Q: A phenylalanine sits on a target loop, near a methionine-bearing helix. The protein is a polynucleotide kinase PNKP phosphatase domain-containing protein, possibly just one domain of it, and the binder is a nanobody.

Target sequence: MVVIFDLDGTLANIEHRRHLVTNGNHNWDKFYEECVNDTPNVPVMMIYKILQKQNDTTMAILSGRSEVVRKQTEDWLDTNFIKYDILKMRPENDYTPDEELKRKWMIEISNREMIFCVFDDRQKVVDMWRQEGLCCFQVAKVDF

Starting nanobody: EVQLVESGGGLVQAGGSLRLSCVASGITYPLYFMAWYRQPPGNERDWVATIKDDDTRYADSVKGRFTVSRDNAKNTLYLQMNSLEPEDTATYYCWDFYSAIWGQGTLVTVSS

How do they meet?

A: The binder's Phe33, Lys52, Asp55 and Arg57 surround that residue, target Phe81. Its CDR3 loop lies across target Thr39 to Met46, and its framework reaches target Asn37. Numbering is sequential along each chain, not an antibody scheme. All structures and binding effects here are computed, and none is measured.

Q: Every edit is made in the binder. How does phenylalanine 33 to threonine, in CDR1, change predicted affinity?

A: It probably lowers it. The ring rests against target Phe81, whereas threonine finds no lasting partner, presumably being too short. Binder Lys52 also ends up near target Lys49, pairing two positive charges. Phe33 stays.

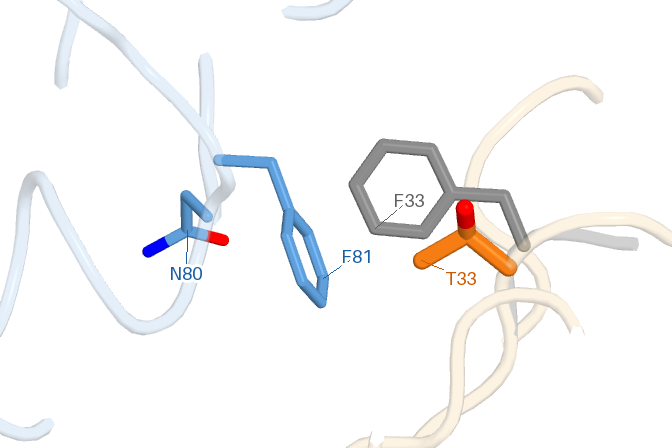
Phenylalanine 33 to threonine beside target Asn80 and Phe81, with the old side chain gray, the new one orange and target residues blue. The close-ups each come from a single predicted structure, whose polar contacts are dashed; the text follows the consensus of the predictions, so the two can differ.

Q: Would the binder be expected to bind better or worse after threonine 28 to serine?

A: Neither, it should be similar. This CDR1 position has no steady contact with either side chain, so removing a methyl group likely matters little. The starting design remains the running best.

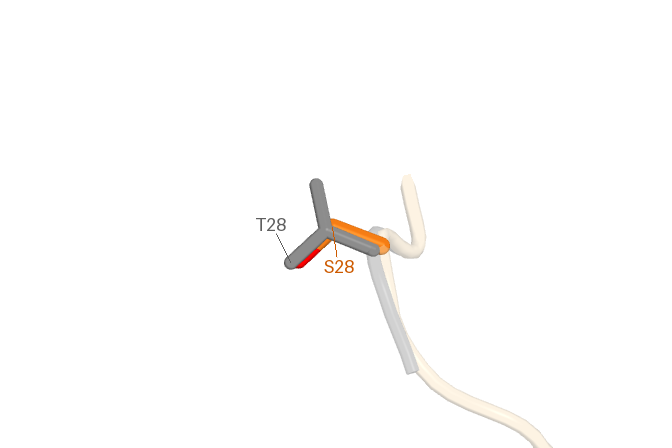
Threonine 28 to serine, with no target residue close enough to draw.

Q: Does the phenylalanine 97 to methionine variant show enhanced predicted affinity over the running best?

A: No, comparable. In CDR3, the ring touches target Pro40, Val42 and Met45. Methionine keeps the first two, and its flexible, nonpolar chain seems an adequate substitute. The edit is not kept.

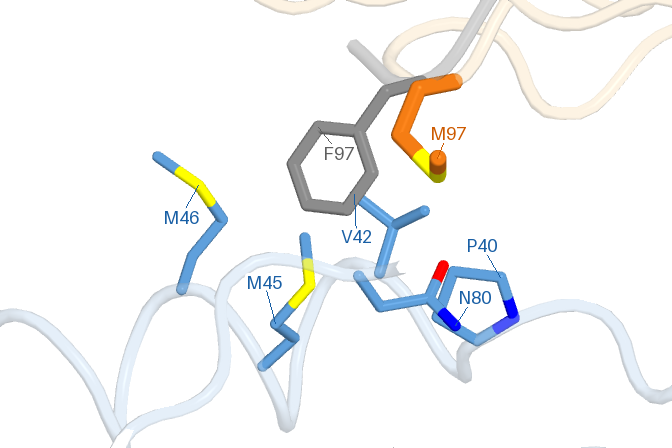
Phenylalanine 97 to methionine among target Pro40, Val42, Met45, Met46 and Asn80.

Q: What does arginine 57 to threonine, in CDR2, do to predicted affinity?

A: It probably lowers it sharply. Arginine forms a salt bridge with target Asp78 while lying along Thr79 and Phe81. Threonine has neither the charge nor the reach, and the variant has no reliable modelled placement on the target. Arg57 stays.

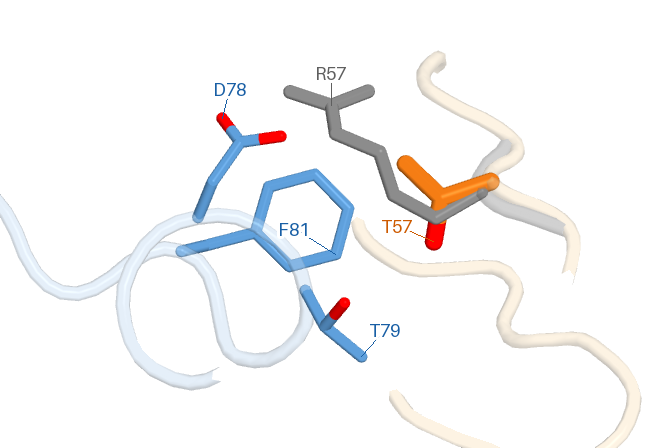
Arginine 57 to threonine, laid onto the earlier design's pose, near target Asp78, Thr79 and Phe81.

Q: Would predicted binding be better or worse after arginine 57 to isoleucine?

A: Far worse, apparently, and again the docking is uncertain. Isoleucine could offer target Phe81 a nonpolar surface, but cannot pair with Asp78. Hydrophobicity alone seems unable to replace arginine, so the edit is dropped.

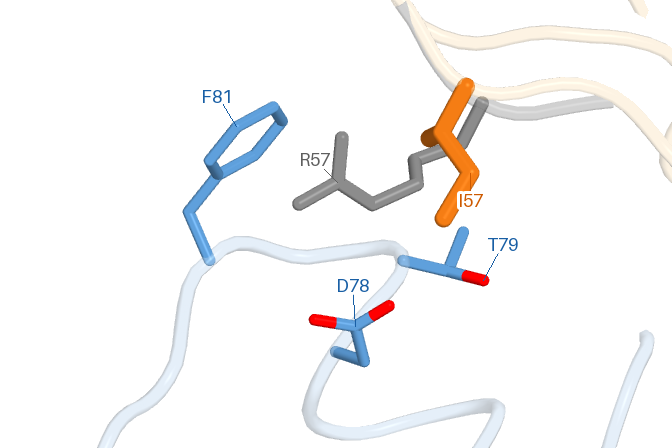
Arginine 57 to isoleucine near target Asp78, Thr79 and Phe81.

Q: Is predicted affinity enhanced by alanine 100 to isoleucine, in CDR3?

A: No, comparable. Alanine has no steady contact, while isoleucine reaches target Val42 and Pro43. However, binder Tyr98 loses target Met46, so gain and loss may cancel. The running best is unchanged.

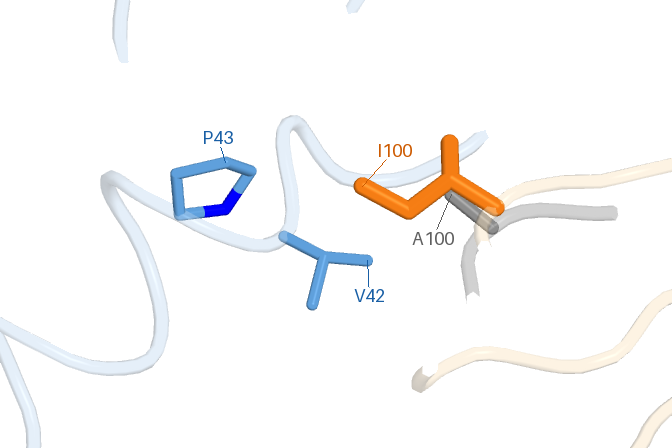
Alanine 100 to isoleucine beside target Val42 and Pro43.

Q: How does aspartate 55 to glutamine, together with phenylalanine 97 to tyrosine, change predicted affinity?

A: It probably raises it. In CDR2, Gln55 keeps the contact with target Phe81 while removing a negative charge beside that ring. Tyr97 retains target Pro40, gives up Val42 and Met45, and meets Asn80 with a hydrogen bond, which its added hydroxyl makes possible. Either edit could be responsible, and both enter the running best.

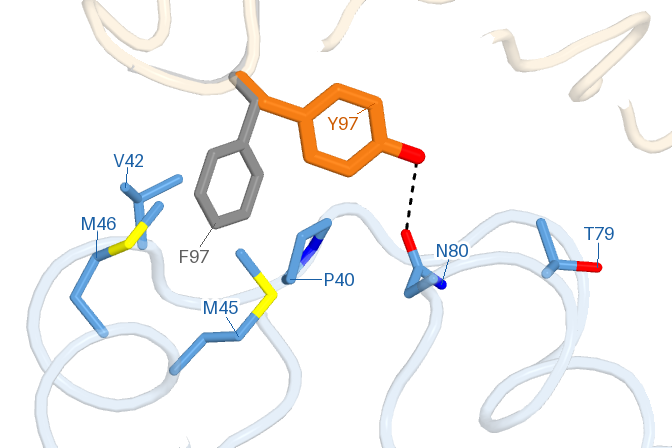
Phenylalanine 97 to tyrosine among target Pro40, Val42, Met45, Met46, Thr79 and Asn80.

Q: Would the binder be expected to fare better or worse after phenylalanine 33 to tyrosine with threonine 50 to isoleucine?

A: Much worse, apparently. In the running best, Phe33 and CDR2's Thr50 both touch target Phe81, but the variant has no dependable pose. Both side chains grow and may crowd that ring, though their effects cannot be separated. Neither is kept.

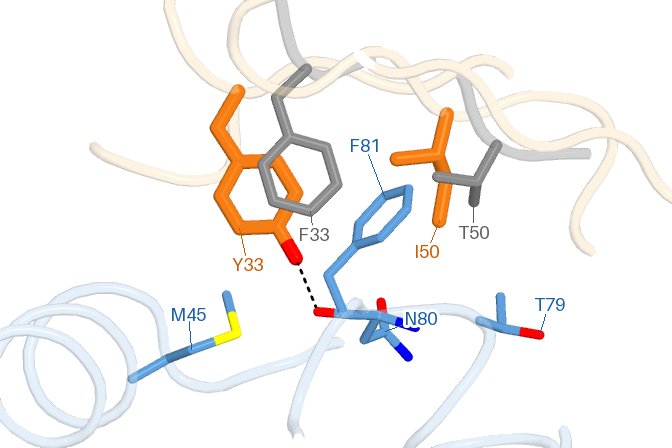
Phenylalanine 33 to tyrosine and threonine 50 to isoleucine near target Met45, Thr79, Asn80 and Phe81.

Q: Does the tyrosine 32 to aspartate variant show enhanced predicted affinity?

A: Yes, enhanced. Neither residue steadily touches the target, so contacts do not explain it. An effect on CDR1's shape or charge is possible, but only a guess. Asp32 joins the running best.

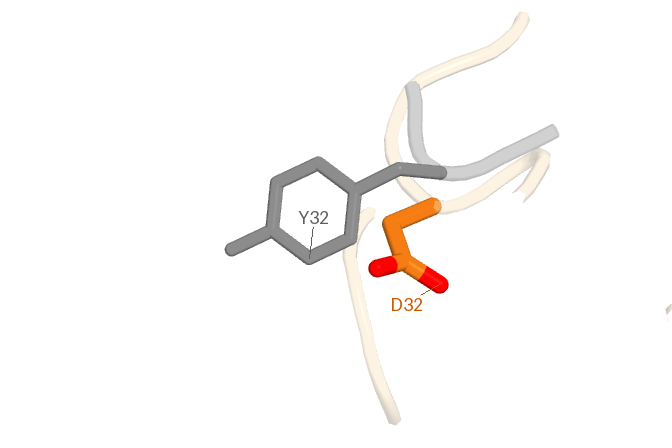
Tyrosine 32 to aspartate, with no target residue close enough to draw.

Q: How does lysine 52 to valine, in CDR2, change predicted affinity?

A: It probably lowers it greatly. Lysine lies against target Phe81, and its long carbon chain and positive tip can both suit an aromatic ring. Short, branched valine may fail to reach, and the complex can no longer be placed with confidence. Lys52 stays.

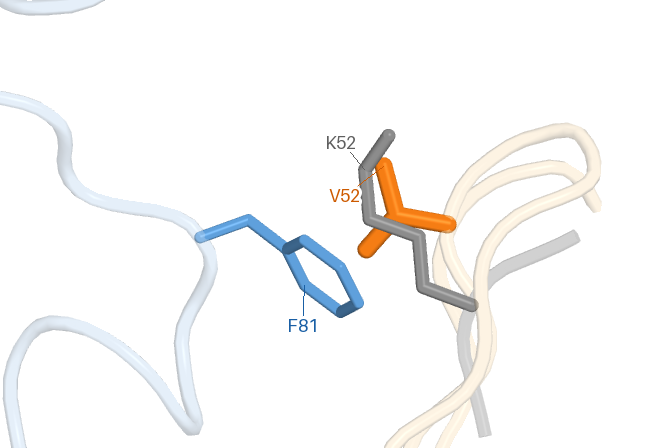
Lysine 52 to valine beside target Phe81.

Q: Would modelled binding be better or worse after arginine 57 to histidine with alanine 100 to serine?

A: Worse, apparently. Histidine still touches target Asp78, Thr79 and Phe81, but the salt bridge is gone. Ala100 by now rests on target Val42, which serine only grazes. Binder Thr50 also loses target Phe81, and Tyr97 its packing against target Asn80. The missing salt bridge fits the earlier results at 57, though serine may contribute. Both edits are dropped.

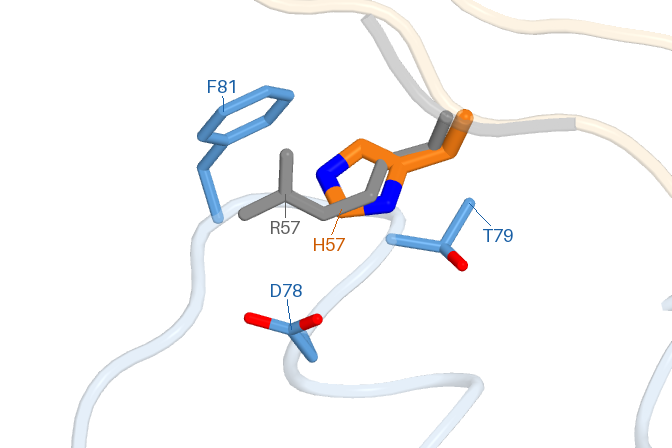
Arginine 57 to histidine near target Asp78, Thr79 and Phe81.

Q: Does tryptophan 95 to isoleucine, in CDR3, enhance predicted affinity over the running best?

A: Yes, it does. Tryptophan covers target Pro40 and Val42, while isoleucine merely brushes Thr39. Binder Phe33 now settles onto target Pro40, Val42 and Met45, suggesting that the smaller residue makes room for it. The gain comes although Thr50 leaves target Phe81, Tyr97 loses its hydrogen bond to target Asn80, and Arg57 packs less against target Asp78, keeping the salt bridge. Ile95 is carried forward.

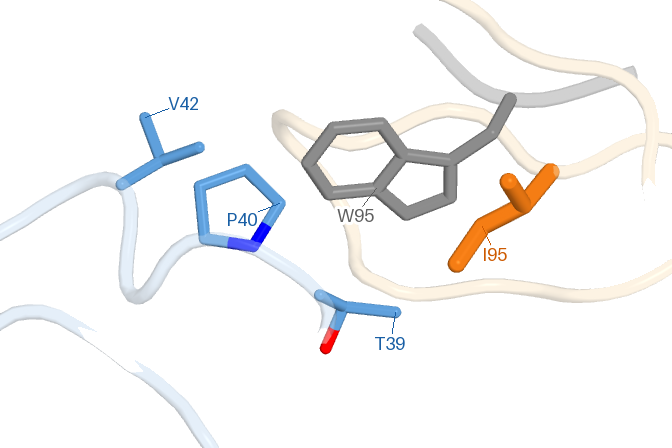
Tryptophan 95 to isoleucine near target Thr39, Pro40 and Val42.

Q: How does phenylalanine 33 to asparagine change predicted affinity?

A: It probably lowers it drastically, and no convincing pose emerges. The ring now covers target Pro40, Val42 and Met45, a nonpolar patch that a small amide is ill suited to fill. As with threonine, losing the large hydrophobic surface seems costly. Phe33 stays.

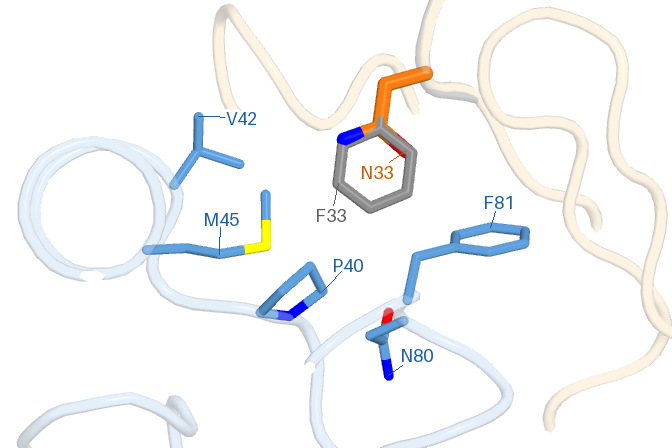
Phenylalanine 33 to asparagine, laid onto the earlier design's pose, near target Pro40, Val42, Met45, Asn80 and Phe81.

Q: Would predicted binding be better or worse after arginine 57 to lysine with tyrosine 97 to valine?

A: Far worse, apparently, with no trustworthy placement. Lysine keeps the charge but lacks arginine's flat, multi-pronged tip for target Asp78. Valine removes the ring now lying on target Thr39 and Pro40. Either could cause the decline, and neither is kept.

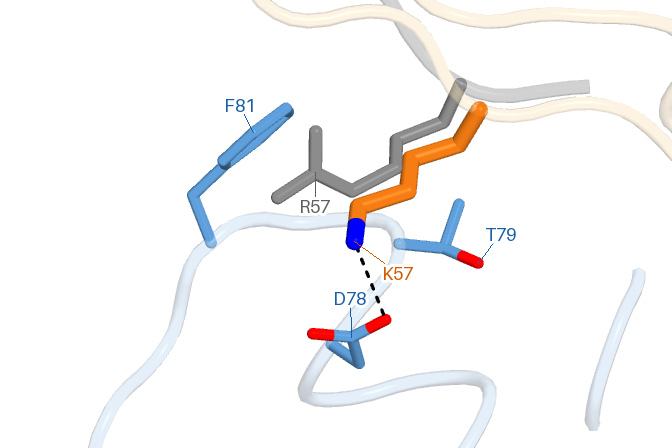
Arginine 57 to lysine near target Asp78, Thr79 and Phe81.

Q: Does the tyrosine 97 to leucine variant show enhanced predicted affinity?

A: No, diminished. Leucine touches the same target residues, Thr39 and Pro40, and binder Tyr37 even gains a hydrogen bond to the backbone of target Asn37. The contacts leave the drop unexplained. Tyrosine may simply fit better, though methionine's earlier result suggests a ring is not always needed. Tyr97 stays.

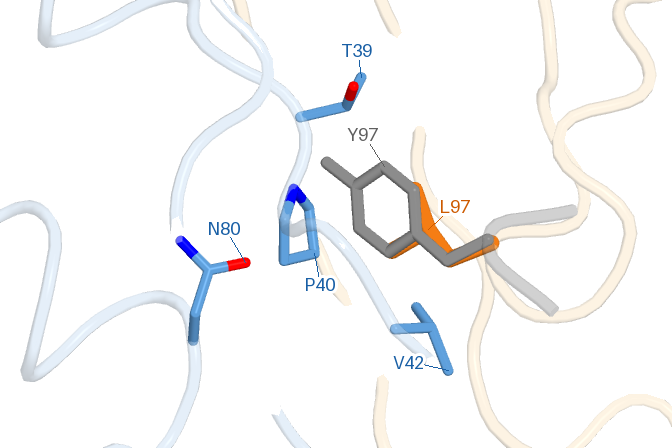
Tyrosine 97 to leucine near target Thr39, Pro40, Val42 and Asn80.

Q: Which design comes out best overall?

A: The one carrying tyrosine 32 to aspartate, aspartate 55 to glutamine, tryptophan 95 to isoleucine and phenylalanine 97 to tyrosine. It is predicted to bind far better than the start, with a confidently modelled interface.

Final nanobody: EVQLVESGGGLVQAGGSLRLSCVASGITYPLDFMAWYRQPPGNERDWVATIKDDQTRYADSVKGRFTVSRDNAKNTLYLQMNSLEPEDTATYYCIDYYSAIWGQGTLVTVSS

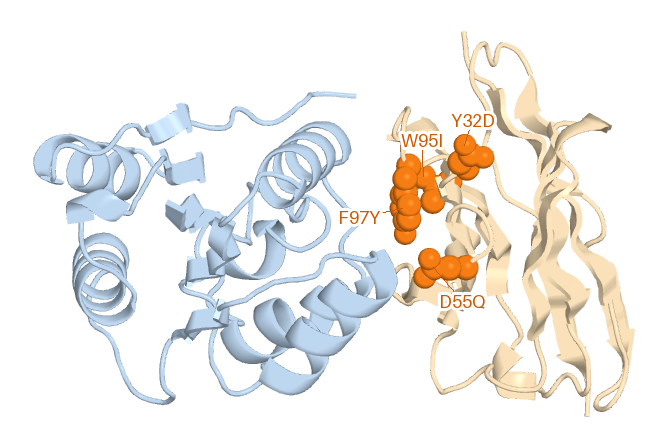
The whole final complex, with the target pale blue, the binder pale orange and side chains that differ from the start as orange spheres.

Q: So what does this target want from a binder?

A: Around target Asp78, Thr79 and Phe81, the predictions favor long side chains: Arg57 for its salt bridge and packing, and Lys52 against the ring. On target Pro40, Val42 and Met45 they favor the large, nonpolar Phe33, with isoleucine rather than tryptophan at 95 apparently leaving it room. Tyr97 covers target Thr39 and Pro40, though its gain is shared with Gln55, which touches Phe81. Asp32 is favored for unclear reasons.

The binder's framework completes the interface: Tyr37, Asp46 and Trp47 meet target Asn37, and Trp102 meets Thr39. No step tests those positions, or the like charges of binder Asp46 and target Glu34.

The predictions argue against small polar residues at 33, valine at 52, leucine in place of Tyr97, and enlarging 33 and 50 together. Above all they favor keeping Arg57, since every variant that replaces it is predicted to bind worse.